# Mutational analysis of a minibinder against a PadR family regulator

The surface covered by the binder combines helices, strands and loops, and mixes aromatic and methionine side chains with exposed backbone and several basic residues. It belongs to a PadR family transcriptional regulator from Lactobacillaceae, which the 87-residue minibinder engages through two helices.

Target sequence, possibly one domain of the protein: MKQSQLLKGVLEGCVLATVAKGEIYGYELIQALQQAGFNSVMGGTIYPLLAKLEKNGDLASRMRPSPEGPDRKYYHVTEQGRTSLAAFERQWQQLVVQVATVLHKGDDADE

Starting binder sequence: GAEEMLAAVRAREAELDGEYQVLIPKIDGVILQHAAVLAANGGEPNAESRALKKEIDYLLYQISLRTTADVAADRIEKELEKILSGN

Predicted complex (target, then binder):
């Protein structure tokens, strides 16, 4: 598993989790991820992920009017997307345990 | 026929992707400018930051039109591929 692919899969789960909290548009999503510590996340990363997730059926979207500007594209998580998020959460917990096991194998030797 | 329609849809997808790839660096640049102007003003909006936000809103709308069209084209492409491969 390549590090670039690992990071990409983690961001997909984070996007799903963020959108699952409430309907959001792309600019707000970038800000939310940066506030969570993903400081280098910008539109070049996020907009392709949003397109992929919408094409796969994990997200759906609608245009909403804005009082002082153009319509905004808001995303929400579909039923399929909630299933994908749950699978990501399980896979992430398994990965955390697996990595922790490898990082702590020296600790086992102390016994 | 279906093969000609599939070629047209794929050509449209490539066109949308090209437009999309031009728009992303533009909005990312304006987002960075907006953040810098806010930071220079102690986190408070001013006339410059409001103008940059309007530009962000405009670019985001342009991106949204293209991603909406791209998702629609992708669905048509998948349906045509199903028709052509299901024989």

All structures and binding effects are computed, and none has been tested experimentally. Each variant is built on, and compared with, the best design so far, called the working design. All mutations are in the binder.

## Y58L/R75K

The Y58L/R75K variant has a predicted affinity that roughly matches the starting design. On helix 2, L58 rests against target P70, which the tyrosine only grazed, while K75 loses the arginine's faint contact with target E54. Both changes appear peripheral, and neither is kept.

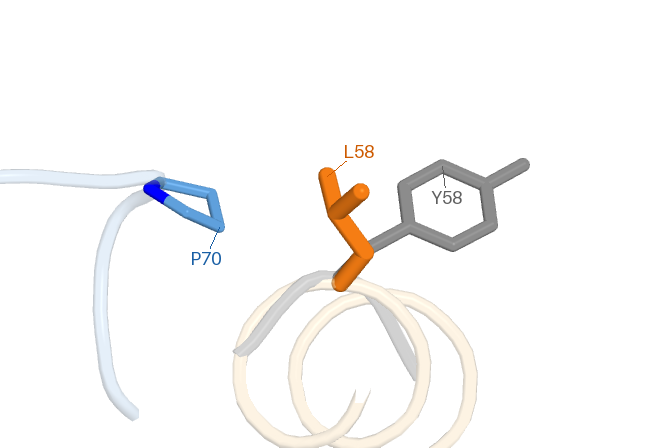
Y58L beside target P70, with the old side chain in gray, the new one in orange and target residues in blue. Only one of the repeated predictions is pictured each time, with dashes for its possible hydrogen bonds; the text goes by what most predictions agree on, which may be fewer bonds.

## Y61F

With Y61F, the binder is predicted to bind much as before. Phenylalanine on helix 2 lies against target M63, P70 and D71, as tyrosine does, suggesting that the hydroxyl adds little. The working design retains Y61.

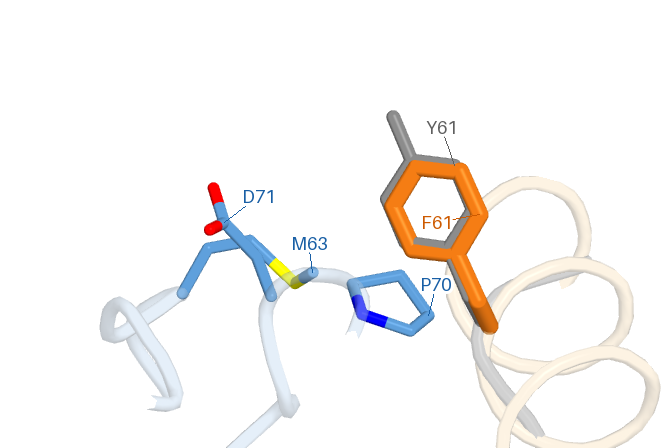
Y61F with target M63, P70 and D71.

## S64G/D74N

Put simply, S64G/D74N leaves the modelled grip about the same. Glycine gives up most of the serine's packing against target M63 and K73, and binder L60 loses contact with target Y47. Further along helix 2, N74 still meets target K55. The losses seem tolerable, but the pair is not adopted.

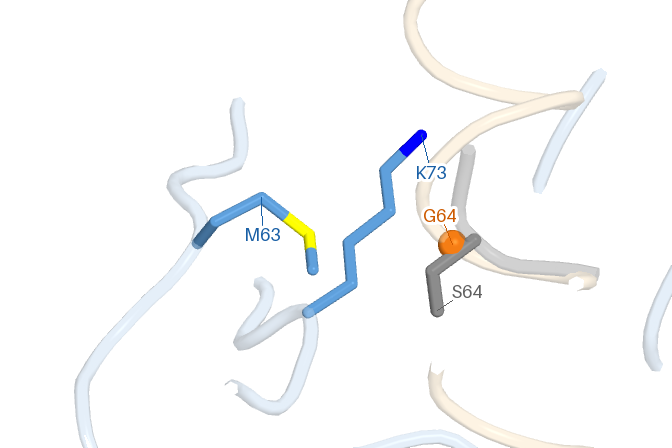
S64G with target M63 and K73.

## A51K

Predicted affinity after A51K is essentially unchanged. Neither alanine nor lysine at this helix 2 position makes a lasting contact with the target, which probably explains the indifference. The starting sequence remains the working design.

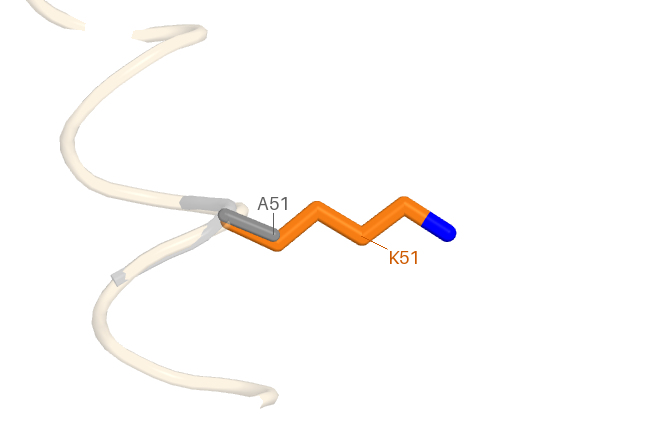
A51K, with no target residue near enough to be drawn.

## S64D/T67I

The S64D/T67I variant increases predicted affinity. On helix 2, D64 trades the serine's contact with target M63 for a hydrogen bond to the backbone of target K73. I67 gives up the threonine's hydrogen bond to K73 and instead packs against target Y47, A51 and K73. A ring, a methyl group and the aliphatic stem of a lysine plausibly suit a nonpolar side chain.

Elsewhere, binder I24 and L60 reach target P48 and R72, respectively, while binder Y20 and K53 lose their contacts with target Y47 and Y27. This comparison cannot apportion the gain between the mutations, and both enter the working design.

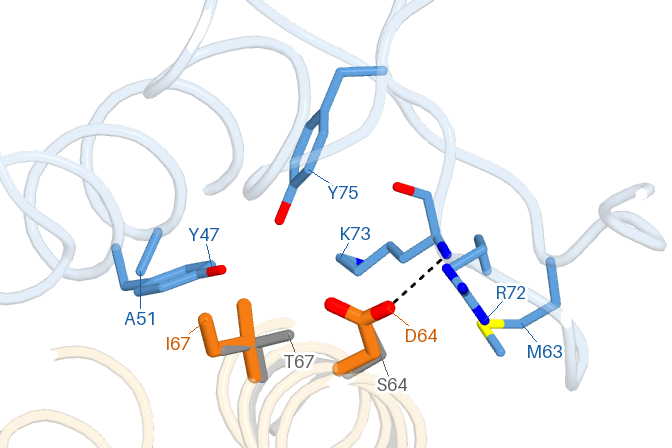
S64D/T67I with target Y47, A51, M63, R72, K73 and Y75.

## I31L

With I31L, the binder is expected to bind more loosely. Both isomers on helix 1 touch target Y27, but binder I24 loses target G43 and Y47, and binder I56 loses target Y27. Binder Y20 regains target Y47 without rescuing the variant. The different branching may disturb neighbouring packing, and I31 stays.

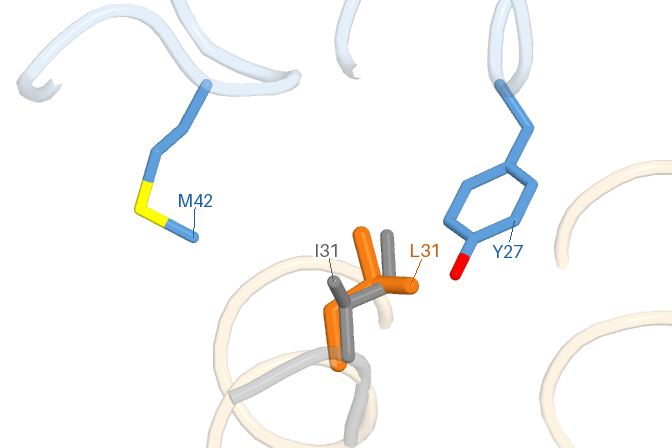
I31L with target Y27 and M42.

## E13R/Y61R

E13R/Y61R makes the binder hold the target less tightly in the model. On helix 1, E13 forms a salt bridge with target K55 in the working design, whereas arginine puts like charges together. On helix 2, R61 only brushes target M63 and D71, replacing the tyrosine's packing on M63 and P70. Either repulsion or lost packing could be responsible, and the pair is discarded.

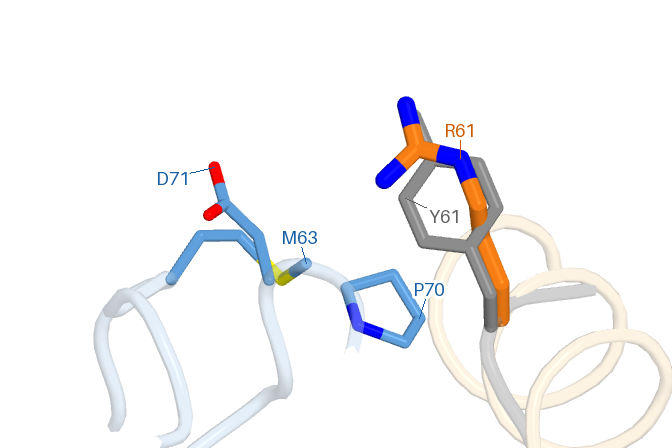
Y61R with target M63, P70 and D71.

## D74W

Computed affinity after D74W is about the same. Tryptophan lies against target K55, as aspartate does, while binder K78 loses its hydrogen bond to the K55 backbone and binder Y20 recovers contact with target Y47. The added bulk brings no evident net benefit, so D74 is retained.

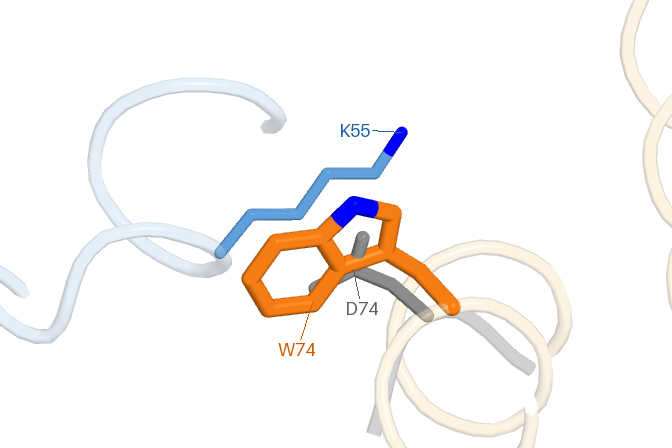
D74W beside target K55.

## Y20R/D64S

The Y20R/D64S variant approximately matches the working design in predicted affinity. Y20, on helix 1, now only skims target P48 and A51, and arginine finds no stable partner. Restoring S64 removes the hydrogen bond to the target K73 backbone but recovers packing on target M63. This hints that I67 supplies much of the earlier gain, although the accompanying Y20R prevents a clean test. Neither mutation is kept.

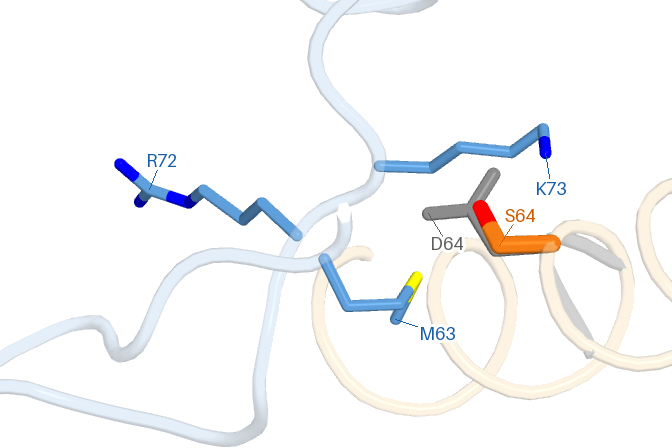
D64S with target M63, R72 and K73.

## D74N

With D74N alone, the binder is expected to bind as before. The amide meets target K55 just as the carboxylate does. Together with the tryptophan result, this suggests that position 74 needs neither a negative charge nor a particular size. The working design is unchanged.

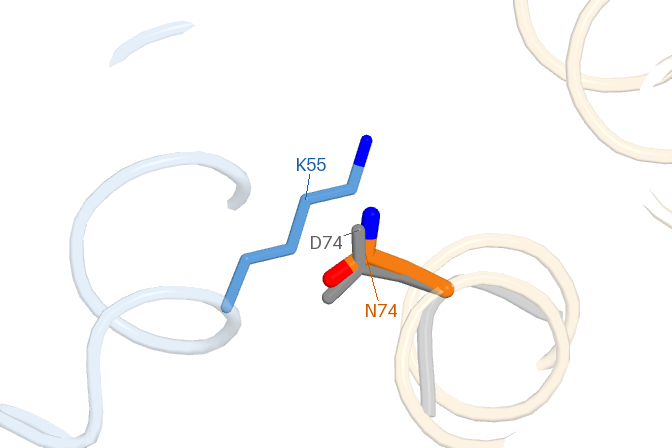
D74N beside target K55.

## E13Y

E13Y makes the binder stick less tightly in the prediction. The salt bridge to target K55 becomes a hydrogen bond, and binder L60 loses contact with target R72. Both substitutions at position 13 remove the acid and both variants fare worse, consistent with a useful charge pairing. E13 stays.

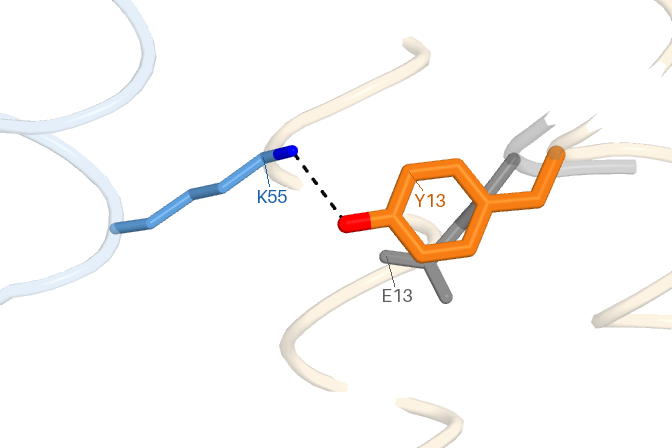
E13Y beside target K55.

## L32Q

Predicted affinity after L32Q is effectively unchanged. Glutamine on helix 1 preserves the leucine's contact with target M42, perhaps through its methylene groups. This contact apparently tolerates a polar side chain, but the mutation is not carried forward.

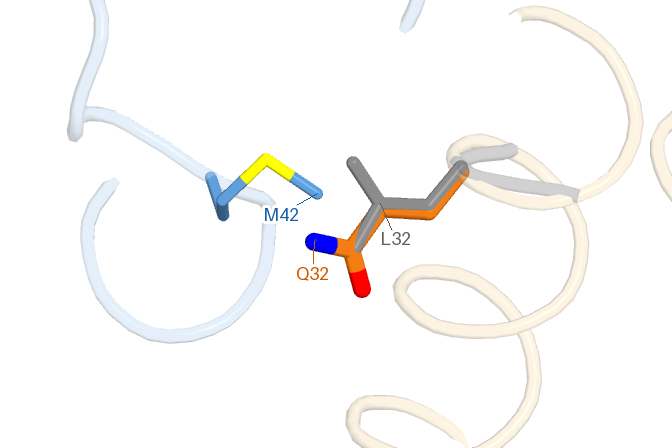
L32Q beside target M42.

## D64S/D70E

The D64S/D70E variant has about the same computed affinity as the working design. S64 again lacks the hydrogen bond to the target K73 backbone. On helix 2, the longer E70 keeps the salt bridge to target K55 and adds packing against it, while binder D57 and L60 disengage from target R72. D64 again looks dispensable, though compensation by E70 is possible. The pair is set aside.

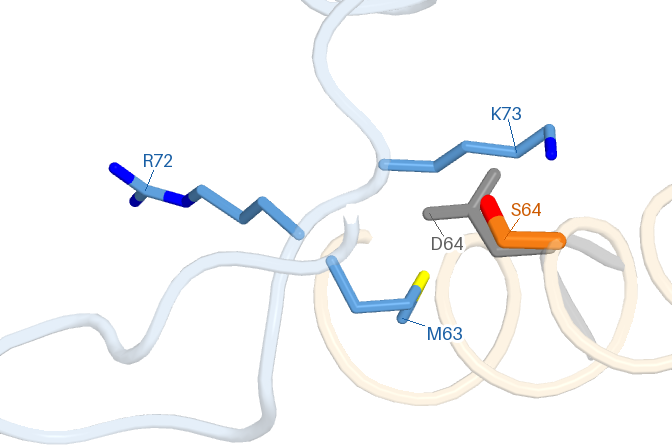
D64S with target M63, R72 and K73.

## D28T

With D28T, the binder is predicted to bind more loosely. D28, on helix 1, packs against target M42 and G43 and hydrogen bonds to the backbone of G43 and G44. Threonine keeps only the M42 contact, and binder L32 loses its own hold on M42. A carboxylate is well suited to backbone amides at the start of a helix, which the shorter threonine probably cannot reach. D28 is retained.

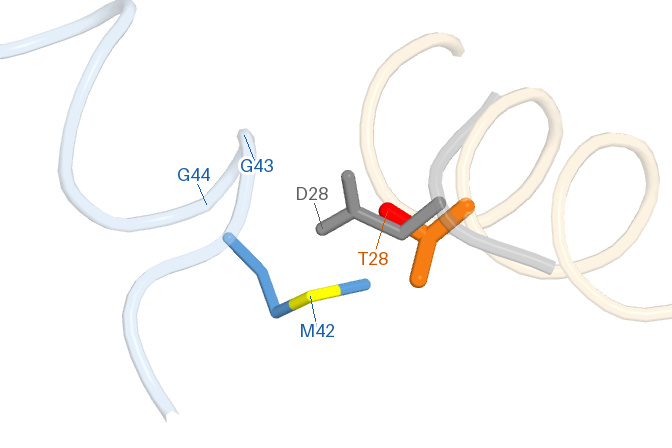
D28T with target M42, G43 and G44.

## D28E/K53L

D28E/K53L makes the binder hold the target far less tightly in the model. E28 preserves the aspartate's packing and backbone hydrogen bonds. On helix 2, L53 removes a positive charge near target R72 and makes no lasting contact, while binder I24 shifts from target P48 to G44. These contacts do not explain so large a loss. Glutamate may fit only with strain, or K53 may matter in another way, but the variant cannot distinguish these possibilities. Both mutations are dropped.

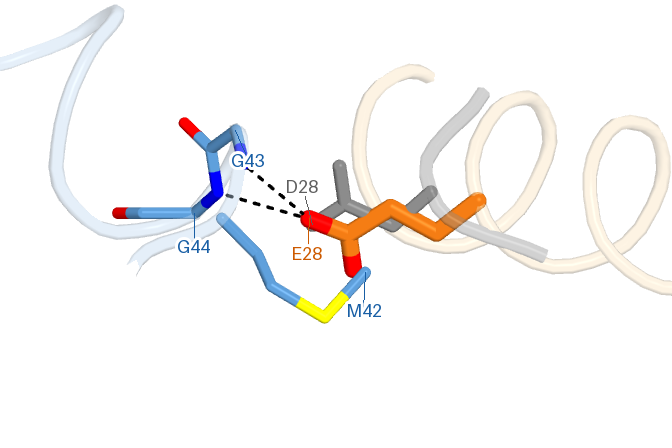
D28E with target M42, G43 and G44.

## L60E

Predicted affinity after L60E is improved. Leucine on helix 2 packs against target Y25, Y47 and R72. Glutamate leaves R72, lies against target Y25, G26, Y27 and Y47, and hydrogen bonds to both the Y27 backbone and Y47. Binder I27 and K53 also gain contact with target Y47 and Y27, respectively.

Although ringed by tyrosines, this site offers hydrogen bond donors that leucine cannot use, and satisfying them probably accounts for the gain. L60E joins the working design.

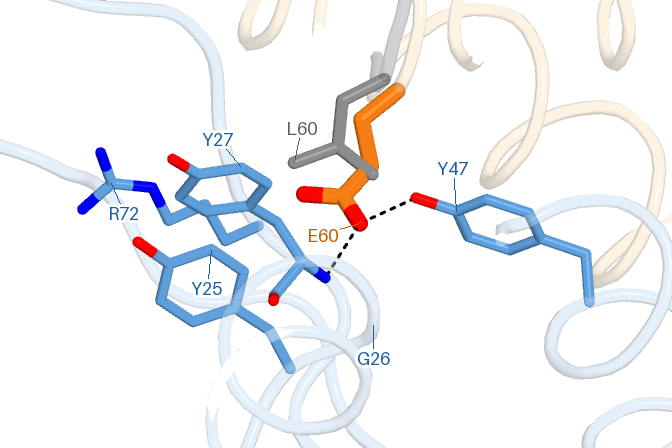
L60E with target Y25, G26, Y27, Y47 and R72.

## The resulting design

The best design combines L60E, S64D and T67I. Its predicted binding is far better than that of the starting sequence, and its interface is modelled with confidence.

Final binder sequence: GAEEMLAAVRAREAELDGEYQVLIPKIDGVILQHAAVLAANGGEPNAESRALKKEIDYLEYQIDLRITADVAADRIEKELEKILSGN

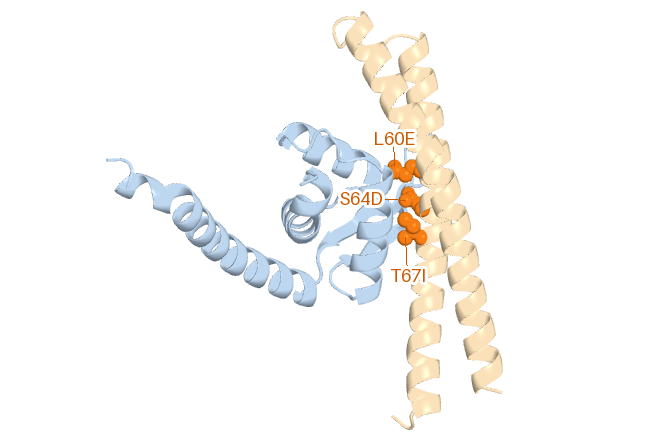
The final complex, with the target in pale blue, the binder in pale orange and side chains that differ from the start as orange spheres.

## What the target asks of a binder

The predictions favor carboxylates where the target exposes its backbone: aspartate at binder position 28, facing target G43 and G44, and glutamate at 60, facing target Y27 and Y47. Nonpolar packing surrounds these anchors, with binder I24, I27, I63 and I67 on target Y47, and binder I31 and I56 on target Y27. Of these, only positions 31 and 67 are varied, and the support for I67 comes from paired mutations. Either tyrosine or phenylalanine at 61 covers target M63 and P70.

Acidic side chains appear to suit target K55. Either acid seems to serve at binder position 70, and E13 is worth keeping, although its salt bridge is not among the final model's contacts. Binder positions 32, 51 and 74 tolerate the substitutions tried, as do 20, 58, 64 and 75 within pairs.

The predictions disfavor threonine at 28, leucine at 31, tyrosine at 13, the E13R/Y61R pair and, most strongly, D28E/K53L.